# Side-chain swaps in a nanobody against an anti-sigma factor antagonist

The target was an anti-sigma factor antagonist from Thiorhodovibrio, possibly a single domain of it.

Target sequence: MMPSNGQHLDRNTNSMDILVEKQSDALVFVIKGRLDGSTAPRLQEQLISQLAAAPVVILDCAALDYISSAGLRVLLLATKECKKAKRPFGICNLQNEVQEVFKMSGFSSIIGIFDSREQALEKLVPPA

Starting nanobody, numbered sequentially along the chain: EVQLVESGGGLVQAGGSLRLSCVASGIDFEQELMAWYRQPPGNERDWVATIVDGFKILADSVKGRFTVSRDNAKNTLYLQMNSLEPEDTATYYCWDGNNKIWGQGTLVTVSS

Computed backbone of the complex, before any changes:
Amino acid sequence: MMPSNGQHLDRNTNSMDILVEKQSDALVFVIKGRLDGSTAPRLQEQLISQLAAAPVVILDCAALDYISSAGLRVLLLATKECKKAKRPFGICNLQNEVQEVFKMSGFSSIIGIFDSREQALEKLVPPA
Amino acid sequence: EVQLVESGGGLVQAGGSLRLSCVASGIDFEQELMAWYRQPPGNERDWVATIVDGFKILADSVKGRFTVSRDNAKNTLYLQMNSLEPEDTATYYCWDGNNKIWGQGTLVTVSS
């Protein structure tokens, strides 16, 4: 196998990527791949370290294919921390199979879930 | 293969208590998202409680009366039900959220 740059990332087979964007007054975490026991710590670290960077936090999950209990734990922690810091937190663009996990686990009763990033921005970011 | 077996259901008077158990096999239980559901007679299954890692979430209808917990050494999920009411009458199911597998259910009947 020909090595690529960043041997540690290649060993993970790129099972999860996180892209952080600032849009309006929101910090948007774009999640791609799998949020499981092996990748959840990276998301937790990124979220907690950047909570103060914007008044609103949004996870864009359009490319999130899978979530485990470890992943949900990170989202529960983020929900708690954002509530404590009085920063709105929401999730958008869930794929059907992942959304079913949120629905079936009762998670949707404690966190804002939106059909699109634009809907999340409209509801969570104050108009003026 | 994943198997979930519920037990502990039965007939109880209103105000009483029951503890349900769900024994899991074929999974890494400690890392699994586990939930309790209930199906009242003639109705759809309703979510009751979820445990994921150390986080516990309860439906509003049972908050303060029910508690969810797990014993990882025994691969067992528990639902402690206190102050039971006739409307808690249902078949209670254990659910594995990662594998999307249900147990067979255990019937709880709460008499007035």

All structures and changes in binding described here were predicted by computation, and none was confirmed by measurement.

Trial 1. What L58Y did to predicted binding was strengthen it. Position 58 lay in the binder's CDR2, and neither leucine nor tyrosine made steady contact with the target. The contacts therefore did not explain the gain, although an indirect effect on the neighbouring binder residues was possible. The swap was carried forward.

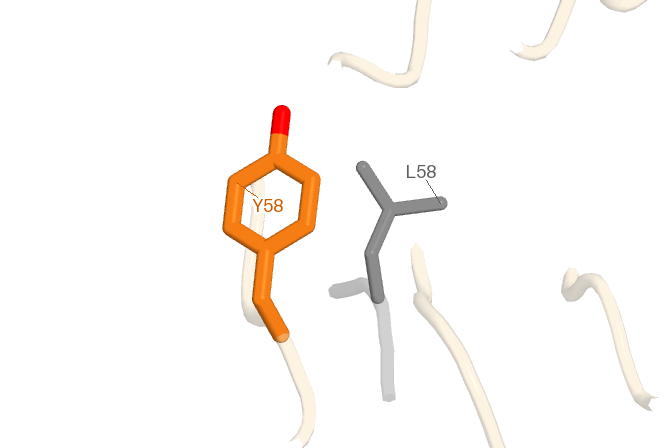
Close-up of L58Y, with the old side chain in gray and the new one in orange; target residues, blue in these close-ups, are too distant to be drawn here. Only one of the repeated predictions is pictured each time, with dashes for its possible hydrogen bonds; the description keeps to bonds found in a majority of the models.

Trial 2. The binder with F55R was a weaker predicted hit than the best design so far. In CDR2, F55 had rested against the target's helical residues L76 and L77. Arginine kept those contacts and reached the target's R73, while the binder's L33 gained contact with L72. However, the swap also brought a positive charge close to the target's K80. Repulsion probably outweighed the added packing, and F55 was retained.

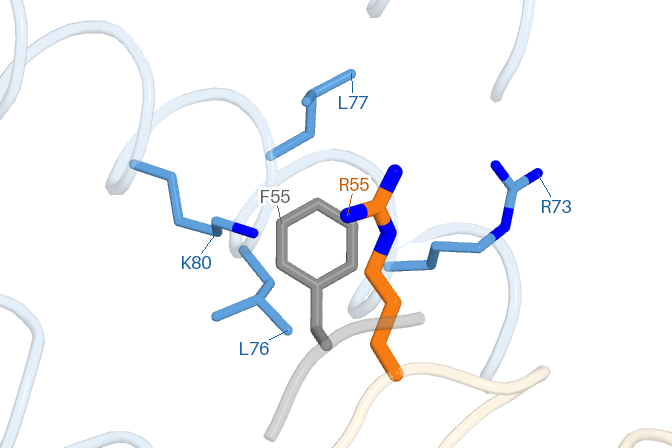
Close-up of F55R with target residues R73, L76, L77 and K80.

Trial 3. The Q31W variant was predicted to bind about as strongly as the best design so far. Q31, in CDR1, had only grazed the target's S69, and tryptophan found no steady partner at all. A large aromatic ring can contribute much when it is buried, but this one apparently had no target surface to cover. The swap was not kept.

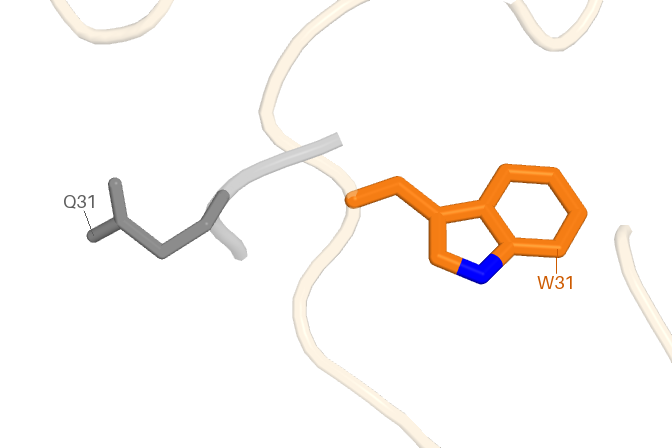
Close-up of Q31W, with the old binder laid onto the new pose and no target residue near enough to be drawn.

Trial 4. With F55Q in place, predicted binding stayed about level. Glutamine held on to the target's L76 and exchanged the contact with L77 for one with R73. That a neutral polar residue was tolerated suggested that the aromatic ring was dispensable at this stage, and that arginine had suffered mainly from its charge. With no gain on offer, F55 stayed.

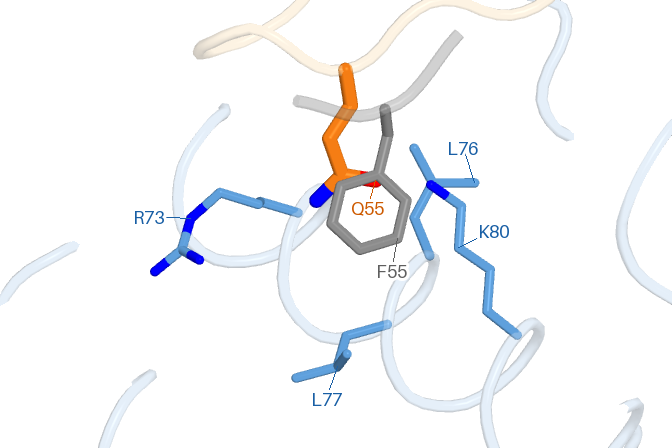
Close-up of F55Q with target residues R73, L76, L77 and K80.

Trial 5. D53R weakened the predicted binding. The binder's D53, in CDR2, lay against the target's R73, with which it had formed a salt bridge in the starting model. Arginine still packed there, but it replaced a complementary charge with a like one. As at position 55, a positive side chain appeared ill suited to a helix that presented R73 and K80. The swap was discarded.

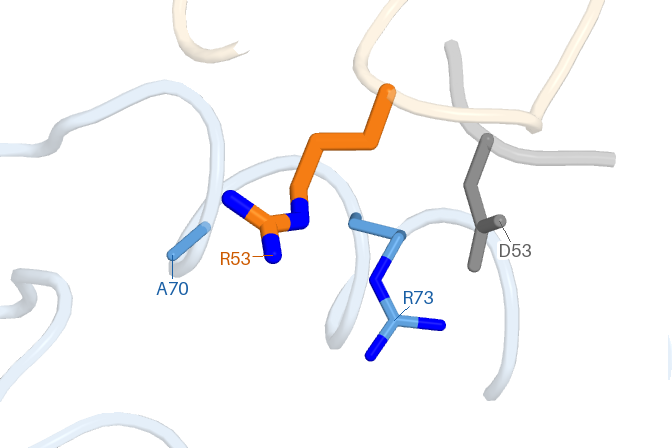
Close-up of D53R with target residues A70 and R73.

Trial 6. The binder with G97L came out as a stronger predicted hit than the best design so far. Glycine at this CDR3 position had made no steady contact, whereas leucine packed against the target's S68, S69, L72 and V101. Other binder residues engaged as well: L33 gained a backbone hydrogen bond to S69 and contact with L72, and N98 bonded to the backbone of S69. Leucine seemed to fill a vacant, partly hydrophobic space and to steady the polar contacts around it. It was carried forward alongside L58Y.

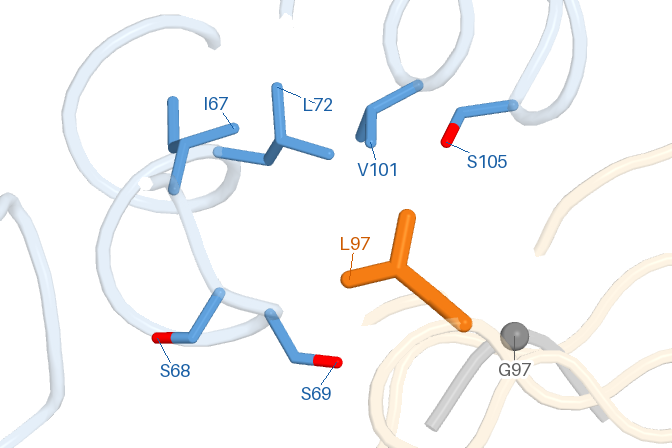
Close-up of G97L with target residues I67, S68, S69, L72, V101 and S105.

Trial 7. The A35G variant was predicted to bind less strongly. A35, at the end of CDR1, had only brushed the target's M104, and glycine lost even that. More changed at a distance: the binder's L33 lost its backbone hydrogen bond to S69, N98 lost its bond to the S69 backbone, and L97 slipped off L72. Removing a methyl group and freeing the backbone may have loosened the support beneath these residues. Alanine was retained.

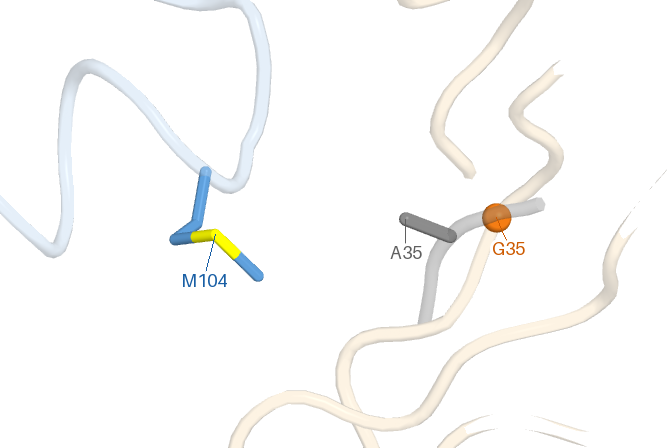
Close-up of A35G with target residue M104.

Trial 8. With L33F in place, predicted binding fell sharply. Phenylalanine at this CDR1 position touched the same target residues as leucine had, namely S69, L72, S105 and F107, but the hydrogen bonds from the residue 33 backbone and from N98 to S69 disappeared. The binder's framework residue W47 shifted from S105 to S109, and D53 formed a salt bridge with R73, which did not make up the loss. The ring was probably too bulky for the site and displaced the binder from its close fit. L33 stayed.

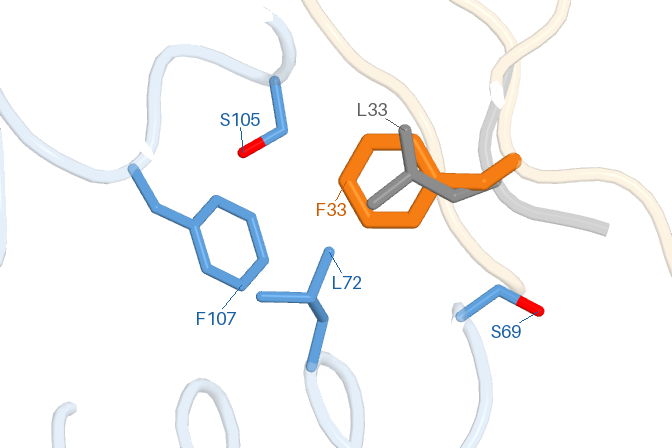
Close-up of L33F with target residues S69, L72, S105 and F107.

Trial 9. What E32Q did to predicted binding was weaken it greatly. E32, in CDR1, had made only glancing contact with the target's S69, and glutamine made similarly faint contact with R73. Yet the neighbouring L33 lost its backbone bond to S69 and its packing on S105, and N98 let go of the S69 backbone. The salt bridge between the binder's D53 and R73 appeared again without rescuing the design. Because the two side chains are nearly the same size, the negative charge may have mattered, either in shaping the loop or in complementing the basic target surface. The swap was rejected.

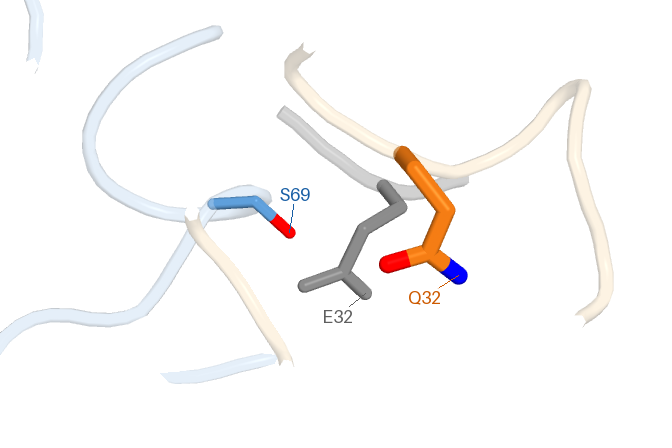
Close-up of E32Q with target residue S69.

Trial 10. The binder with L97I was a far weaker predicted hit than the best design so far. Of the target residues that leucine had reached, isoleucine kept V101 but lost S68, S69 and L72. The binder's L33 also lost its backbone bond to S69, although T50 gained packing on S105. The two isomers are similarly hydrophobic, but isoleucine branches nearer the backbone, so the site appeared to select for shape. Leucine was retained.

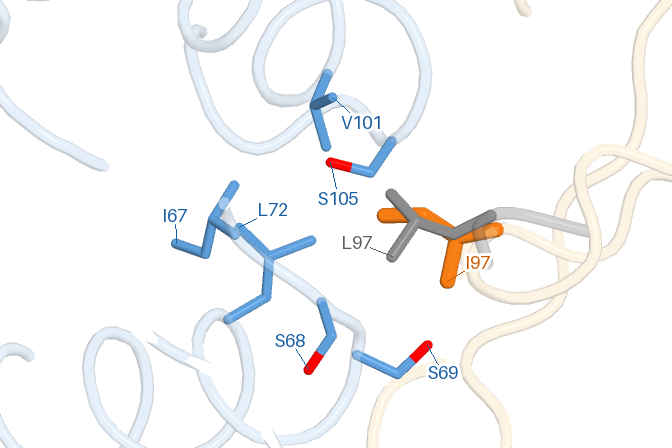
Close-up of L97I with target residues I67, S68, S69, L72, V101 and S105.

Trial 11. The E32Y variant was predicted to bind less strongly than the best design so far. Tyrosine, like glutamate, only skimmed the target's S69, and the binder's N98 again lost its bond to the S69 backbone. Both neutral replacements for E32 had thus disturbed the same interaction, consistent with an indirect role for the charge, though the direct contacts did not explain why tyrosine cost less than glutamine. E32 stayed.

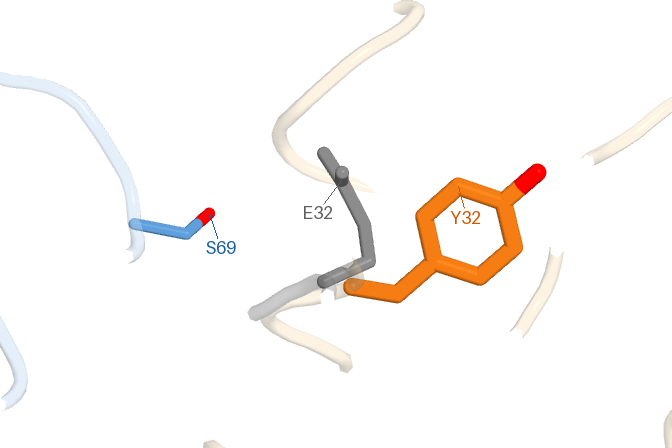
Close-up of E32Y with target residue S69.

Trial 12. With I57A in place, predicted binding rose. In CDR2, I57 had lain across the target's loop residues G106, F107 and I110, while alanine touched only F107. The binder's T50 and V52 now also packed on F107, and T50 gained contact with S105, at the price of the contacts of W47 with S105 and of L97 with L72. The smaller side chain apparently let CDR2 settle more closely around the target's phenylalanine. The swap joined L58Y+G97L in the best design so far.

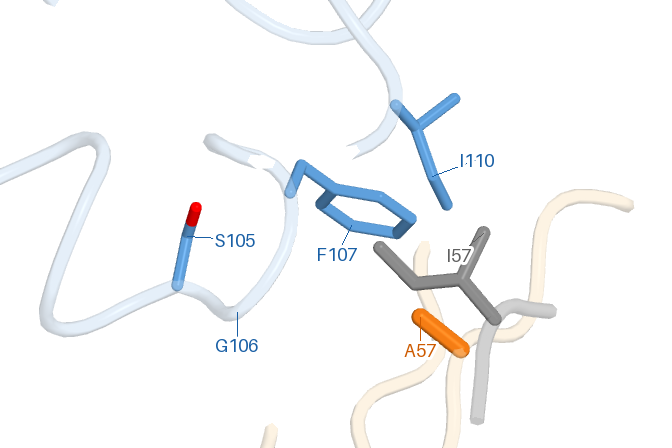
Close-up of I57A with target residues S105, G106, F107 and I110.

Trial 13. N98S greatly weakened the predicted binding. The binder's N98, in CDR3, had hydrogen-bonded to the backbone and side chain of the target's S69, whereas serine scarcely reached that residue. Renewed packing of the binder's W47 on S105 did not compensate. Serine is polar too, but it probably lacked the length and the paired donor and acceptor of the asparagine amide. N98 was retained.

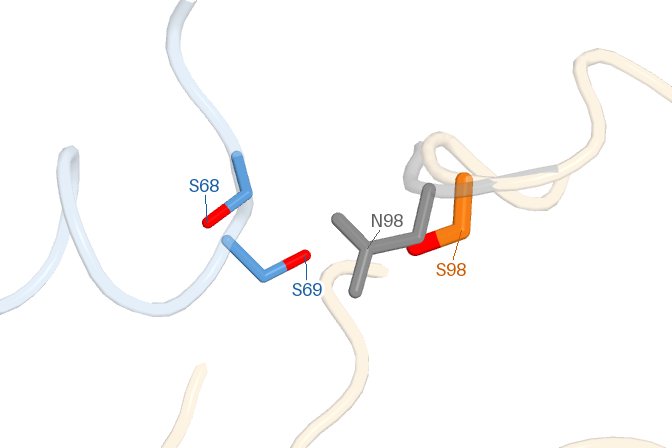
Close-up of N98S with target residues S68 and S69.

Trial 14. The binder with L97A was predicted to be a much weaker hit than the best design so far. Leucine had packed on the target's S68 and V101, while alanine came only into faint contact with S69, L72 and S105. Across the interface, the binder's T50, V52 and F55 all lost F107; F55 and A57 picked up I110, and E32 bonded to S69. Emptying the space at position 97 seemed to shift the whole binder, in keeping with leucine's advantage over glycine and isoleucine. The swap was discarded.

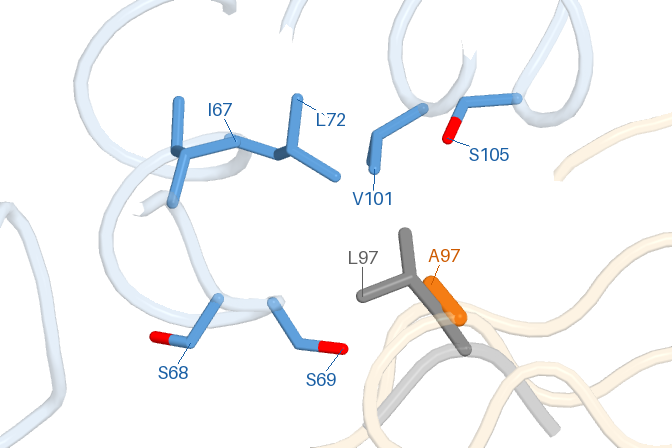
Close-up of L97A with target residues I67, S68, S69, L72, V101 and S105.

Trial 15. The K56T variant was predicted to bind about as well as the best design so far. At this CDR2 position, lysine and threonine alike made only marginal contact with the target's F107. Removing a positive charge brought no evident benefit here, presumably because the side chain took little part in the interface. K56 stayed.

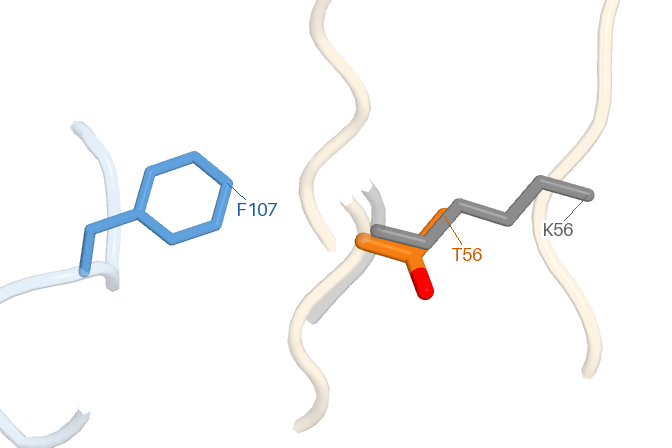
Close-up of K56T with target residue F107.

Trial 16. With A57L in place, predicted binding fell. Leucine kept alanine's contact with the target's F107 and added L76 and I110. However, the binder's T50 lost F107, and the hydrogen bonds that Q31 had by this stage formed with the target's R73 were broken. Like isoleucine before it, leucine touched more of the target itself but probably held its neighbours away. Alanine was retained.

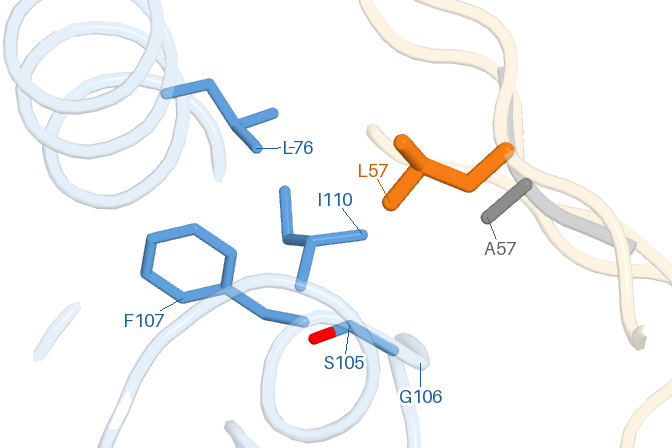
Close-up of A57L with target residues L76, S105, G106, F107 and I110.

Trial 17. What F55L did to predicted binding was weaken it. F55 now lay against the target's L76, K80 and F107, whereas leucine reached only L76 and L77. The binder's Q31 lost its bonds to R73, and T50 lost its packing on S105. In the framework, Y37 gained a bond to the backbone of the target's K103, and W47 gained contact with S109 and I110, without offsetting the losses. Glutamine had been tolerated here before F55 engaged F107, so the ring may have become more useful as the interface changed. F55 stayed.

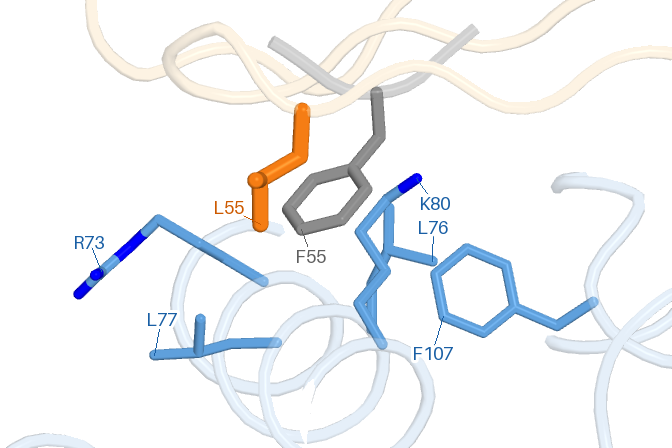
Close-up of F55L with target residues R73, L76, L77, K80 and F107.

The best design overall was the one reached in trial 12, I57A+L58Y+G97L. It was predicted to bind far better than the starting nanobody, and its interface was modelled with confidence.

Final sequence: EVQLVESGGGLVQAGGSLRLSCVASGIDFEQELMAWYRQPPGNERDWVATIVDGFKAYADSVKGRFTVSRDNAKNTLYLQMNSLEPEDTATYYCWDLNNKIWGQGTLVTVSS

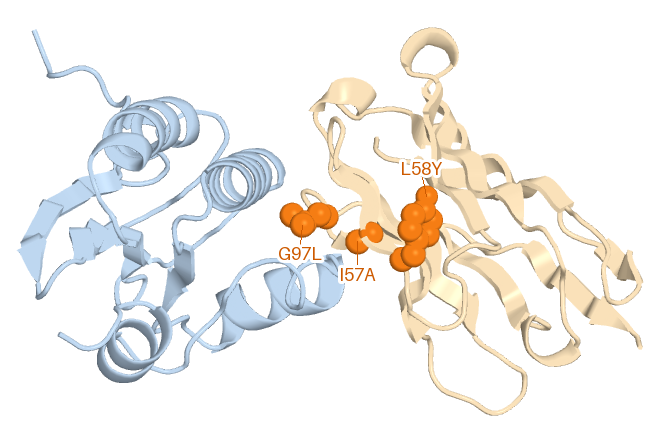
The whole final complex, with the target in pale blue, the binder in pale orange and the side chains that differ from the start as orange spheres.

The predictions favored a binder that held the target's S69 through hydrogen bonds from the L33 backbone and the N98 amide, with leucines at binder positions 33 and 97 supplying closely fitted packing. Around the target's F107 they favored a small residue at 57, leaving room for T50, V52 and the ring of F55. In the final model, the binder's Q31 and D53 met R73, while Y37, W95 and W102 engaged M104 and W47 lay on G106; the last four binder residues were never varied. E32, A35 and Y58 were preferred despite little or no direct contact.

The predictions disfavored positive charge at binder positions 53 and 55, facing the target's R73 and K80, as well as extra bulk at 33 or 57 and a smaller or differently branched side chain at 97. They also counted against shortening N98, neutralizing E32, and placing glycine at 35 or leucine at 55. Throughout, a side chain's own contacts were an incomplete guide to predicted binding, which often followed what a swap did to its neighbours.